The target was a PadR family transcriptional regulator from Thermoprotei.

Target sequence: MTLREEPPLRRLKKKTGVECLWIYILAYLKSRDRYPYEIIHIIREKHGFDPGLVLPYVVFKKLEKANYVVSKTIGNRKYYSITDKGRRLLEDGLKYLEELVNSLKEAD

Starting nanobody, numbered sequentially along its chain: QVQLQESGGGLVQPGGSLRLSCAASGDVDTIDLVGWYRQSPGKQRELVATIFDDGSTLHVYSVKGRFTISRENAKNAWYLQMNSLKPEDTGVYYCHALWDVYRDSWGQGTQVTVSS

Folding the sequences together gives this model.
């Protein structure tokens, strides 16, 4: 039985989860190229939320348009690769989150 | 805001055809995709087909080859052409839009009944 989550915490998890999908996508492209369903599956299994069937494709397309990722078709699957620009965005995003957490912990 | 209005549902015999329409109003330039979902009695709403703003489409396995989603570019209208209808296609069909990346809008639903 899952304990009740307080509404502010539930909202935080949504804002840093499904509504911030780009950082998860870039993180799982850091070490190797992947196709979208592979990343969606990892997110479900490792991070405990389901980004749905269609939203991830919108996010992949926007990341590609901004040159954070590139794609190519191998066989019948479309694989994505992170670019150097995408790696820098991921690093900046992770640094931002780390600094935010540390700052809030140190608040008096 | 994006508002959606469906039409075109009805009663049809197995093997027949219907065309559903969805019209959008409001911030239509921010629409990222439009799709159709259906809800059969006693079941959860499920995806049927999606068309993205670049024109690419996705159809779920159970309707592939029978249903076709399309867009009429000049009119902010989308269509679901449903051919070779089966009784298991019966349900309420909802138009859905994702807009401004994370915002959802839903239509009111239109009933499709496939029955002898």
């Amino acid at each position: 039985m899952t304990l009740r989550e307080e509404p502010p915490l539930r909202r935080l998890k949504k804002k840093t989860g499904v509504e911030c999908l780009w950082i998860y996508i870039l993180a799982y492209l850091k070490s190797r190229d992947r196709y979208p369903y592979e990343i969606i599956h990892i997110i479900r299994e490792k991070h405990g939320f389901d980004p749905g069937l269609v939203l991830p494709y919108v996010v992949f397309k926007k990341l590609e348009k901004a040159n954070y990722v590139v794609s190519k078709t191998i066989g019948n699957r479309k694989y994505y690769s992170i670019t150097d620009k995408g790696r820098r965005l991921l690093e900046d995003g992770l640094k931002y989150l780390e600094e935010l957490v540390n700052s809030l912990k140190e608040a008096d | 805001q994006v508002q959606l209005q469906e039409s075109g549902g009805g009663l049809v015999q197995p093997g027949g055809s219907l065309r559903l329409s969805c019209a959008a109003s409001g911030d239509v330039d921010t629409i990222d995709l439009v799709g159709w979902y259906r809800q059969s009695p006693g079941k959860q709403r499920e995806l049927v087909a999606t068309i993205f703003d670049d024109g690419s489409t996705l159809h779920v396995y159970s309707v592939k080859g029978r249903f076709t989603i399309s867009r009429e570019n000049a009119k902010n209208a989308w269509y679901l052409q449903m051919n070779s209808l089966k009784p298991e296609d019966t349900g309420v069909y909802y138009c859905h839009a994702l807009w401004d990346v994370y915002r959802d809008s839903w239509g009111q639903g239109t009933q499709v009944t496939v029955s002898s």

All structures and outcomes here were computed, and none was checked by experiment.

The first mutant changed the nanobody's Asp32 to Glu, Thr50 to Trp and Tyr102 to Lys, and the calculation disfavored it against the starting baseline. Asp32 in CDR1 had formed a salt bridge with target Lys62, Thr50 in CDR2 had touched target Val54, and Tyr102 in CDR3 had hydrogen-bonded to the backbone of target Glu19. The mutant could not be placed reliably, and no single substitution could be blamed.

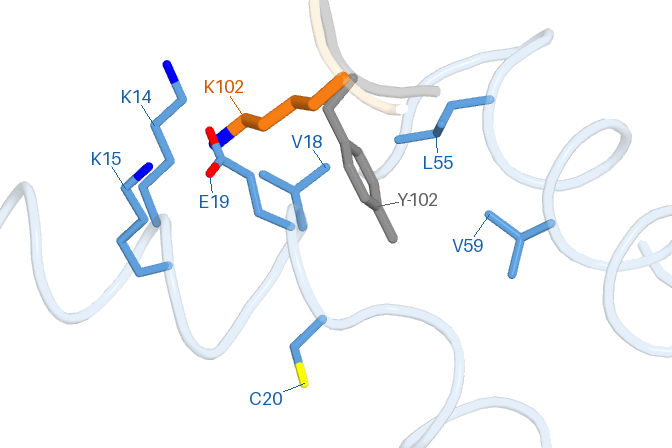
Tyr102 to Lys, overlaid on the baseline pose near target Lys15, Glu19 and Leu55, with the old side chain gray, the new one orange and target residues blue. Each close-up shows one of several predicted models, with close polar atoms joined by dashes; the text follows the consensus of the predictions, so the two can differ.

Asp54 to Asn, in CDR2, was also disfavored. The aspartate had paired with target Lys61. No dependable pose emerged, but since asparagine keeps the shape and drops the charge, loss of that salt bridge was the likely cause.

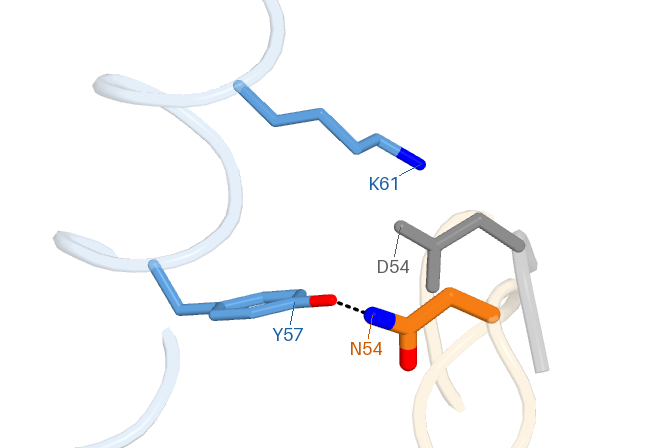
Asp54 to Asn beside target Tyr57 and Lys61.

The calculation disfavored Leu33 to Phe, Thr50 to Val and Leu98 to Phe together. The original residues had covered a hydrophobic patch formed by target Val54, Leu55 and Val58. The added rings may have crowded it, although the mutant's placement was uncertain.

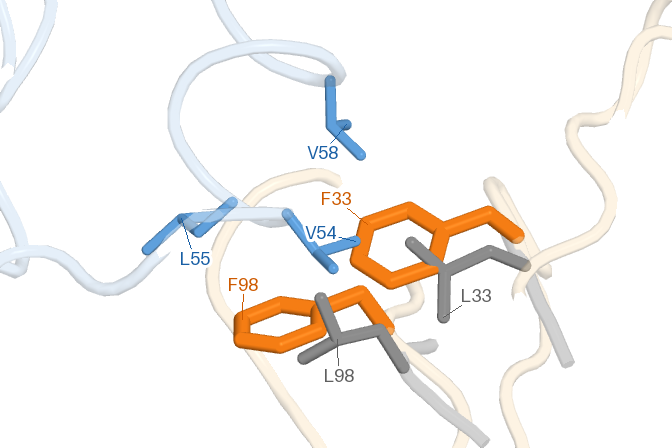
Leu33 to Phe and Leu98 to Phe near target Val54, Leu55 and Val58.

Leu33 to Ile, in CDR1, was disfavored on its own. Leucine had rested against target Val54 and Val58. Isoleucine branches closer to the backbone and perhaps fitted less easily, but its contacts could not be established.

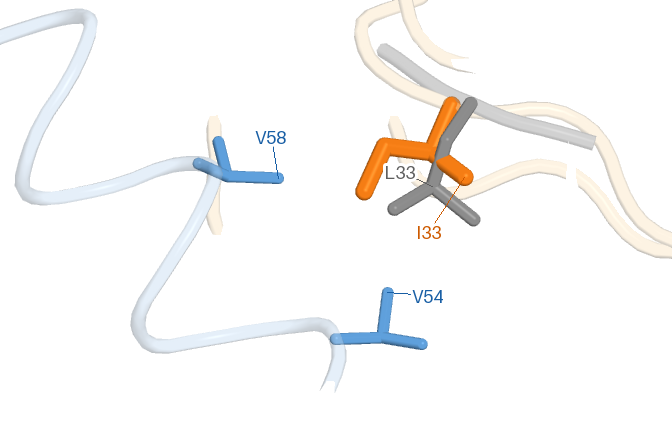
Leu33 to Ile facing target Val54 and Val58.

Changing Tyr102 to Trp gave another disfavored mutant. Tyrosine had lain against target Glu19 and Leu55 while bonding to the Glu19 backbone. Tryptophan is bulkier and lacks the hydroxyl, and with no trustworthy pose, either difference could have been responsible.

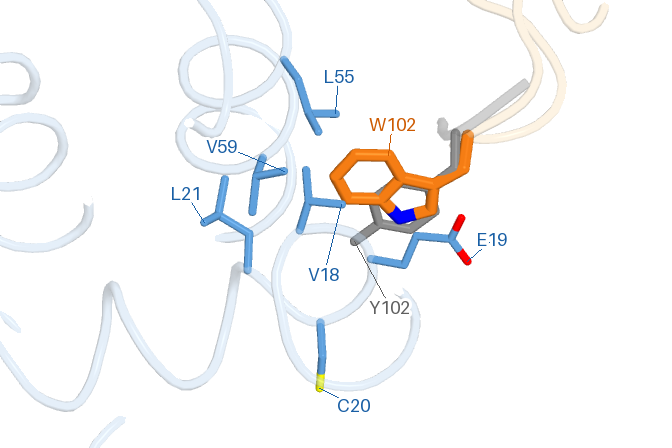
Tyr102 to Trp, overlaid on the baseline pose near target Glu19 and Leu55.

Asp32 to Pro was disfavored by the calculation. Aspartate had touched target Val58 as well as pairing with Lys62. Proline cannot make that ion pair and also constrains the loop, though the model left its actual position unresolved.

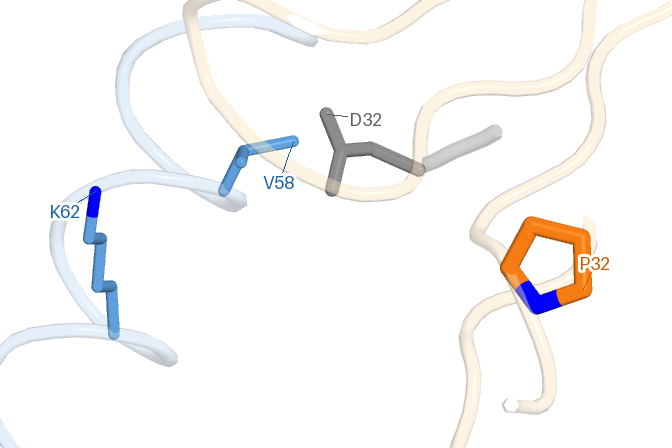
Asp32 to Pro near target Val58 and Lys62.

Ser56 to Asp, in CDR2, was favored and became the baseline. A hydrogen bond to target Lys61 gave way to a salt bridge, and the binder's Asp54 now also packed against that lysine. Flanking its positive charge with carboxylates apparently outweighed a lost contact between framework Leu47 and target Leu53.

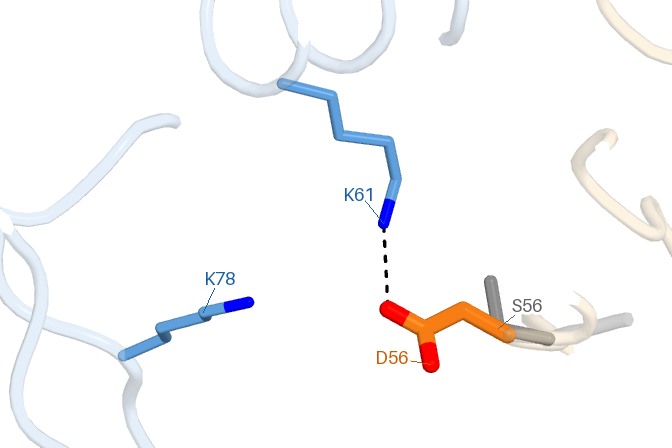
Ser56 to Asp with target Lys61 and Lys78.

A mutant combining Leu33 to Ala, Val101 to Leu and Arg103 to Lys was favored, and all three substitutions were carried forward. Ala33 only grazed target Val54 and Val58, where leucine had packed. In CDR3, Leu101 kept valine's contact with target Lys62 and added Leu55, while position 103 had no lasting contact in either form. Framework Leu47 settled onto target Leu53 and Val54. This comparison alone could not apportion the credit.

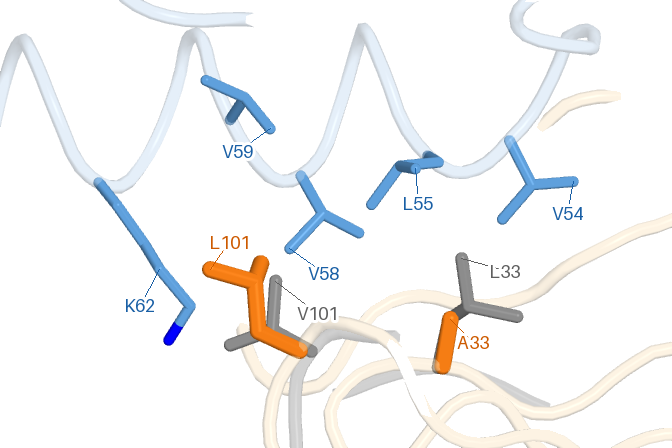
Val101 to Leu and Leu33 to Ala near target Val54, Leu55, Val58 and Lys62.

Reverting Ala33 to Leu was disfavored. Leucine regained its packing against target Val54 and Val58, but the binder's Leu47 lost Leu53 and Val54. The small residue thus seemed to help indirectly, by leaving room for the framework to approach the target.

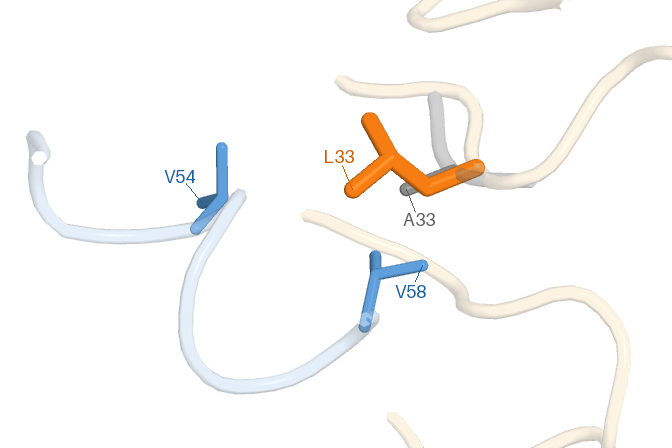
Ala33 to Leu facing target Val54 and Val58.

Val28 to Thr, Asp100 to Gly and Lys103 to Gly together left the prediction essentially unchanged, and the baseline was kept. None of these positions engaged the target steadily before or after. The binder's Leu98 merely traded target Val58 for Val54.

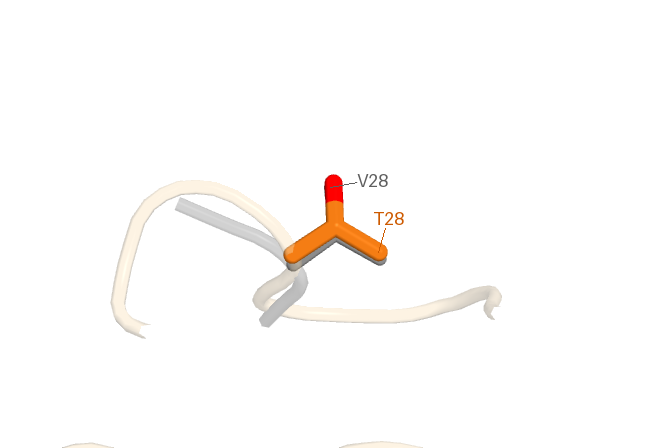
Val28 to Thr, with no target residue close enough to draw.

The calculation disfavored Asp54 to Gln. Aspartate had both packed against target Lys61 and formed a salt bridge with it, whereas glutamine hardly met it. Together with the asparagine result, this suggested that charge mattered here even with Asp56 nearby.

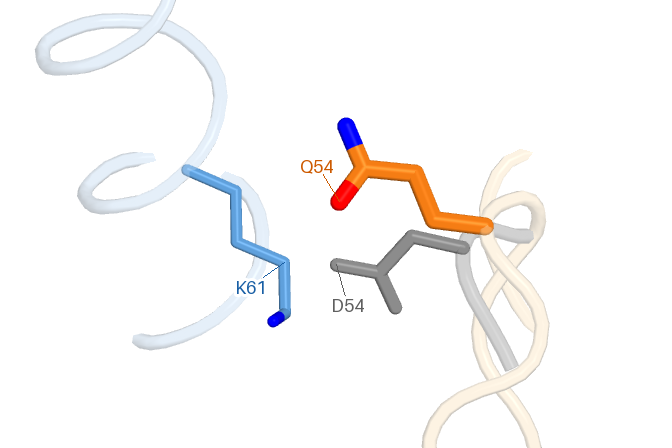
Asp54 to Gln beside target Lys61.

The combination of Asp32 to Glu, Phe52 to Ser and Tyr102 to Asn was strongly disfavored. Phe52 in CDR2 had lain against target Tyr57, Val58 and Lys61, and Tyr102 against Glu19 and Leu55. Removing both rings while lengthening the partner of target Lys62 probably disturbed too much of the interface, and no credible pose was obtained.

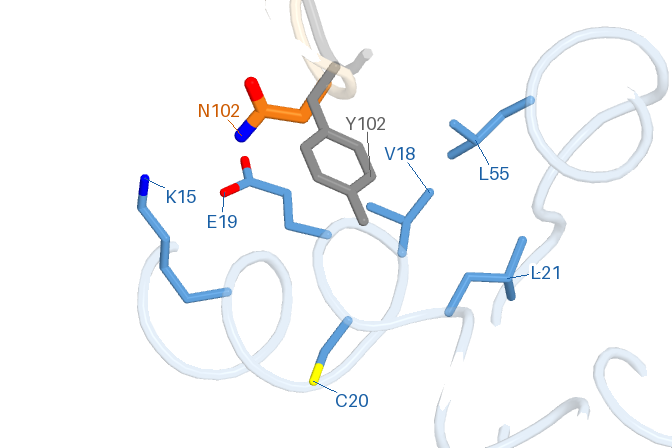
Tyr102 to Asn near target Glu19 and Leu55.

Returning Leu101 to Val was favored, giving a new baseline. Leucine had pressed against target Leu55 and Lys62, while valine only brushed these and Val59. The binder's Phe52 and Leu98 both gained contact with target Val54, although Leu98 left Val58. Here too, less bulk may have let other residues seat better.

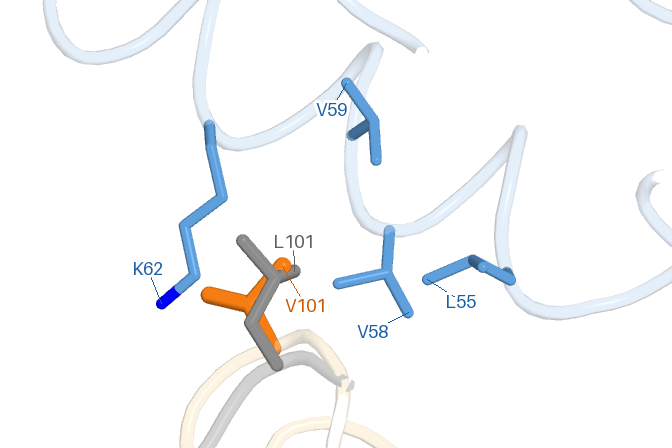
Leu101 to Val near target Leu55, Val59 and Lys62.

Asp32 to Tyr, Phe52 to Ser and Leu58 to Ile together were heavily disfavored. They removed the charge that met target Lys62 and the ring that spanned target Val54, Tyr57, Val58 and Lys61, whereas the binder's Leu58 had made no stable contact. The new arrangement was indeterminate. Both large setbacks shared Ser52, but it was never tested alone.

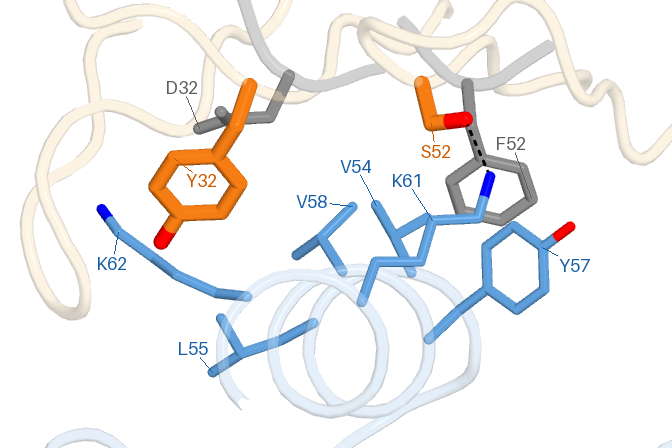
Phe52 to Ser and Asp32 to Tyr near target Tyr57, Val58, Lys61 and Lys62.

Tyr102 to Lys, now made by itself, was disfavored. Tyrosine had packed against target Glu19 and Leu55. Lysine kept the Glu19 contact and added a salt bridge to it, but lost Leu55 and came close to target Lys15. Repulsion and lost hydrophobic packing plausibly cost more than the ion pair returned.

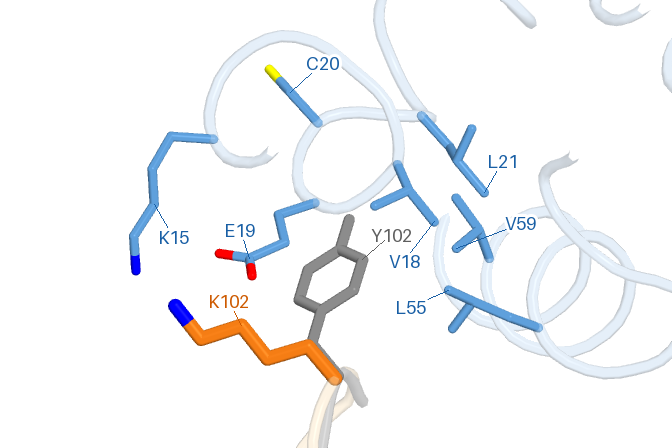
Tyr102 to Lys among target Lys15, Glu19 and Leu55.

The calculation was about indifferent to Thr30 to Ser, Asp100 to Gly and Val101 to Leu in combination, so the baseline stood. Positions 30 and 100 still made no steady contact, and Leu101 leaned on target Lys62, which valine had only skimmed. The preference for Val101 therefore seemed to depend on context.

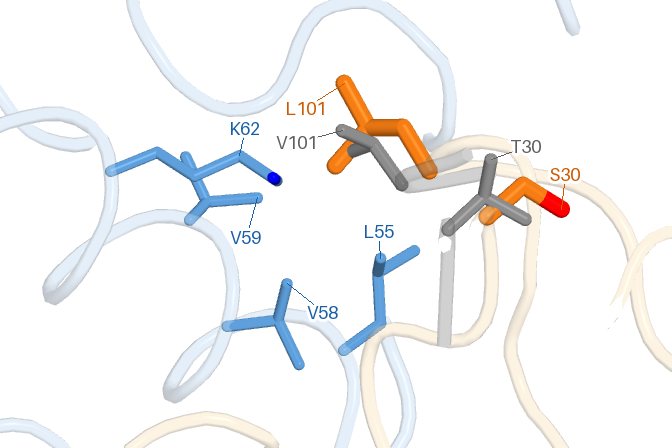
Val101 to Leu and Thr30 to Ser, with target Leu55 and Lys62.

Asp32 to Leu was disfavored. Leucine preserved the contact with target Val58 but gave up the salt bridge to Lys62. The binder's Phe52 and Leu98 also lost target Val54, with Leu98 shifting to Val58. Hydrophobic contact alone appeared unable to replace the charge.

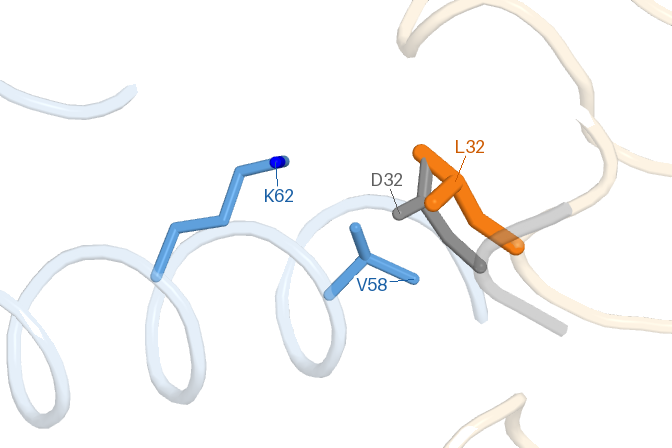
Asp32 to Leu near target Val58 and Lys62.

Replacing the CDR2 ring, Phe52 to Val, was disfavored by the calculation. Valine still touched target Tyr57 and Lys61 but no longer reached Val54 or Val58. The binder's Leu98 picked up Val58, which apparently did not compensate.

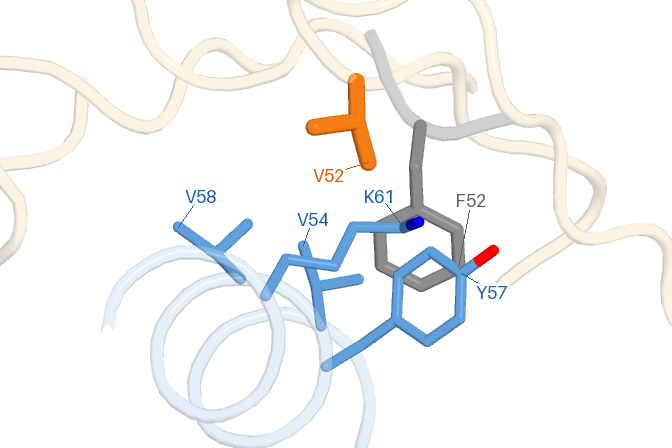
Phe52 to Val with target Val54, Tyr57, Val58 and Lys61.

The best design overall differed from the start by Leu33 to Ala, Ser56 to Asp and Arg103 to Lys, the last with no demonstrated contribution. The calculation strongly favored it over the starting nanobody, and its interface was predicted with moderate confidence.

Final sequence: QVQLQESGGGLVQPGGSLRLSCAASGDVDTIDAVGWYRQSPGKQRELVATIFDDGDTLHVYSVKGRFTISRENAKNAWYLQMNSLKPEDTGVYYCHALWDVYKDSWGQGTQVTVSS

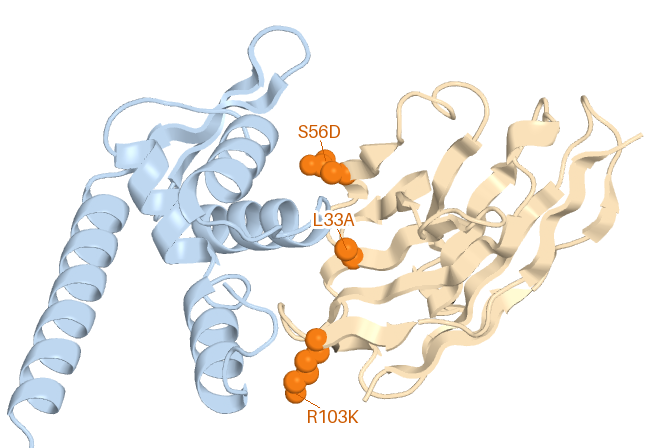
The final complex, with the target pale blue, the binder pale orange and side chains that differ from the start as orange spheres.

Against this target, the predictions favored a hydrophobic center bordered by acidic side chains. The binder's Leu47, Thr50, Phe52 and Leu98 covered target Leu53, Val54, Leu55, Tyr57 and Val58, with a broad aromatic ring preferred at 52. Aspartates at binder positions 54 and 56 met target Lys61, and Asp32 met target Lys62. Tyrosine at 102, against target Glu19 and Leu55, fared better than tryptophan or lysine.

Small side chains were favored at binder position 33 and, less consistently, at 101, probably because they let other residues pack. The changes to avoid were neutralizing the aspartates, shrinking Phe52, adding bulk at 33 and placing a positive charge near target Lys15.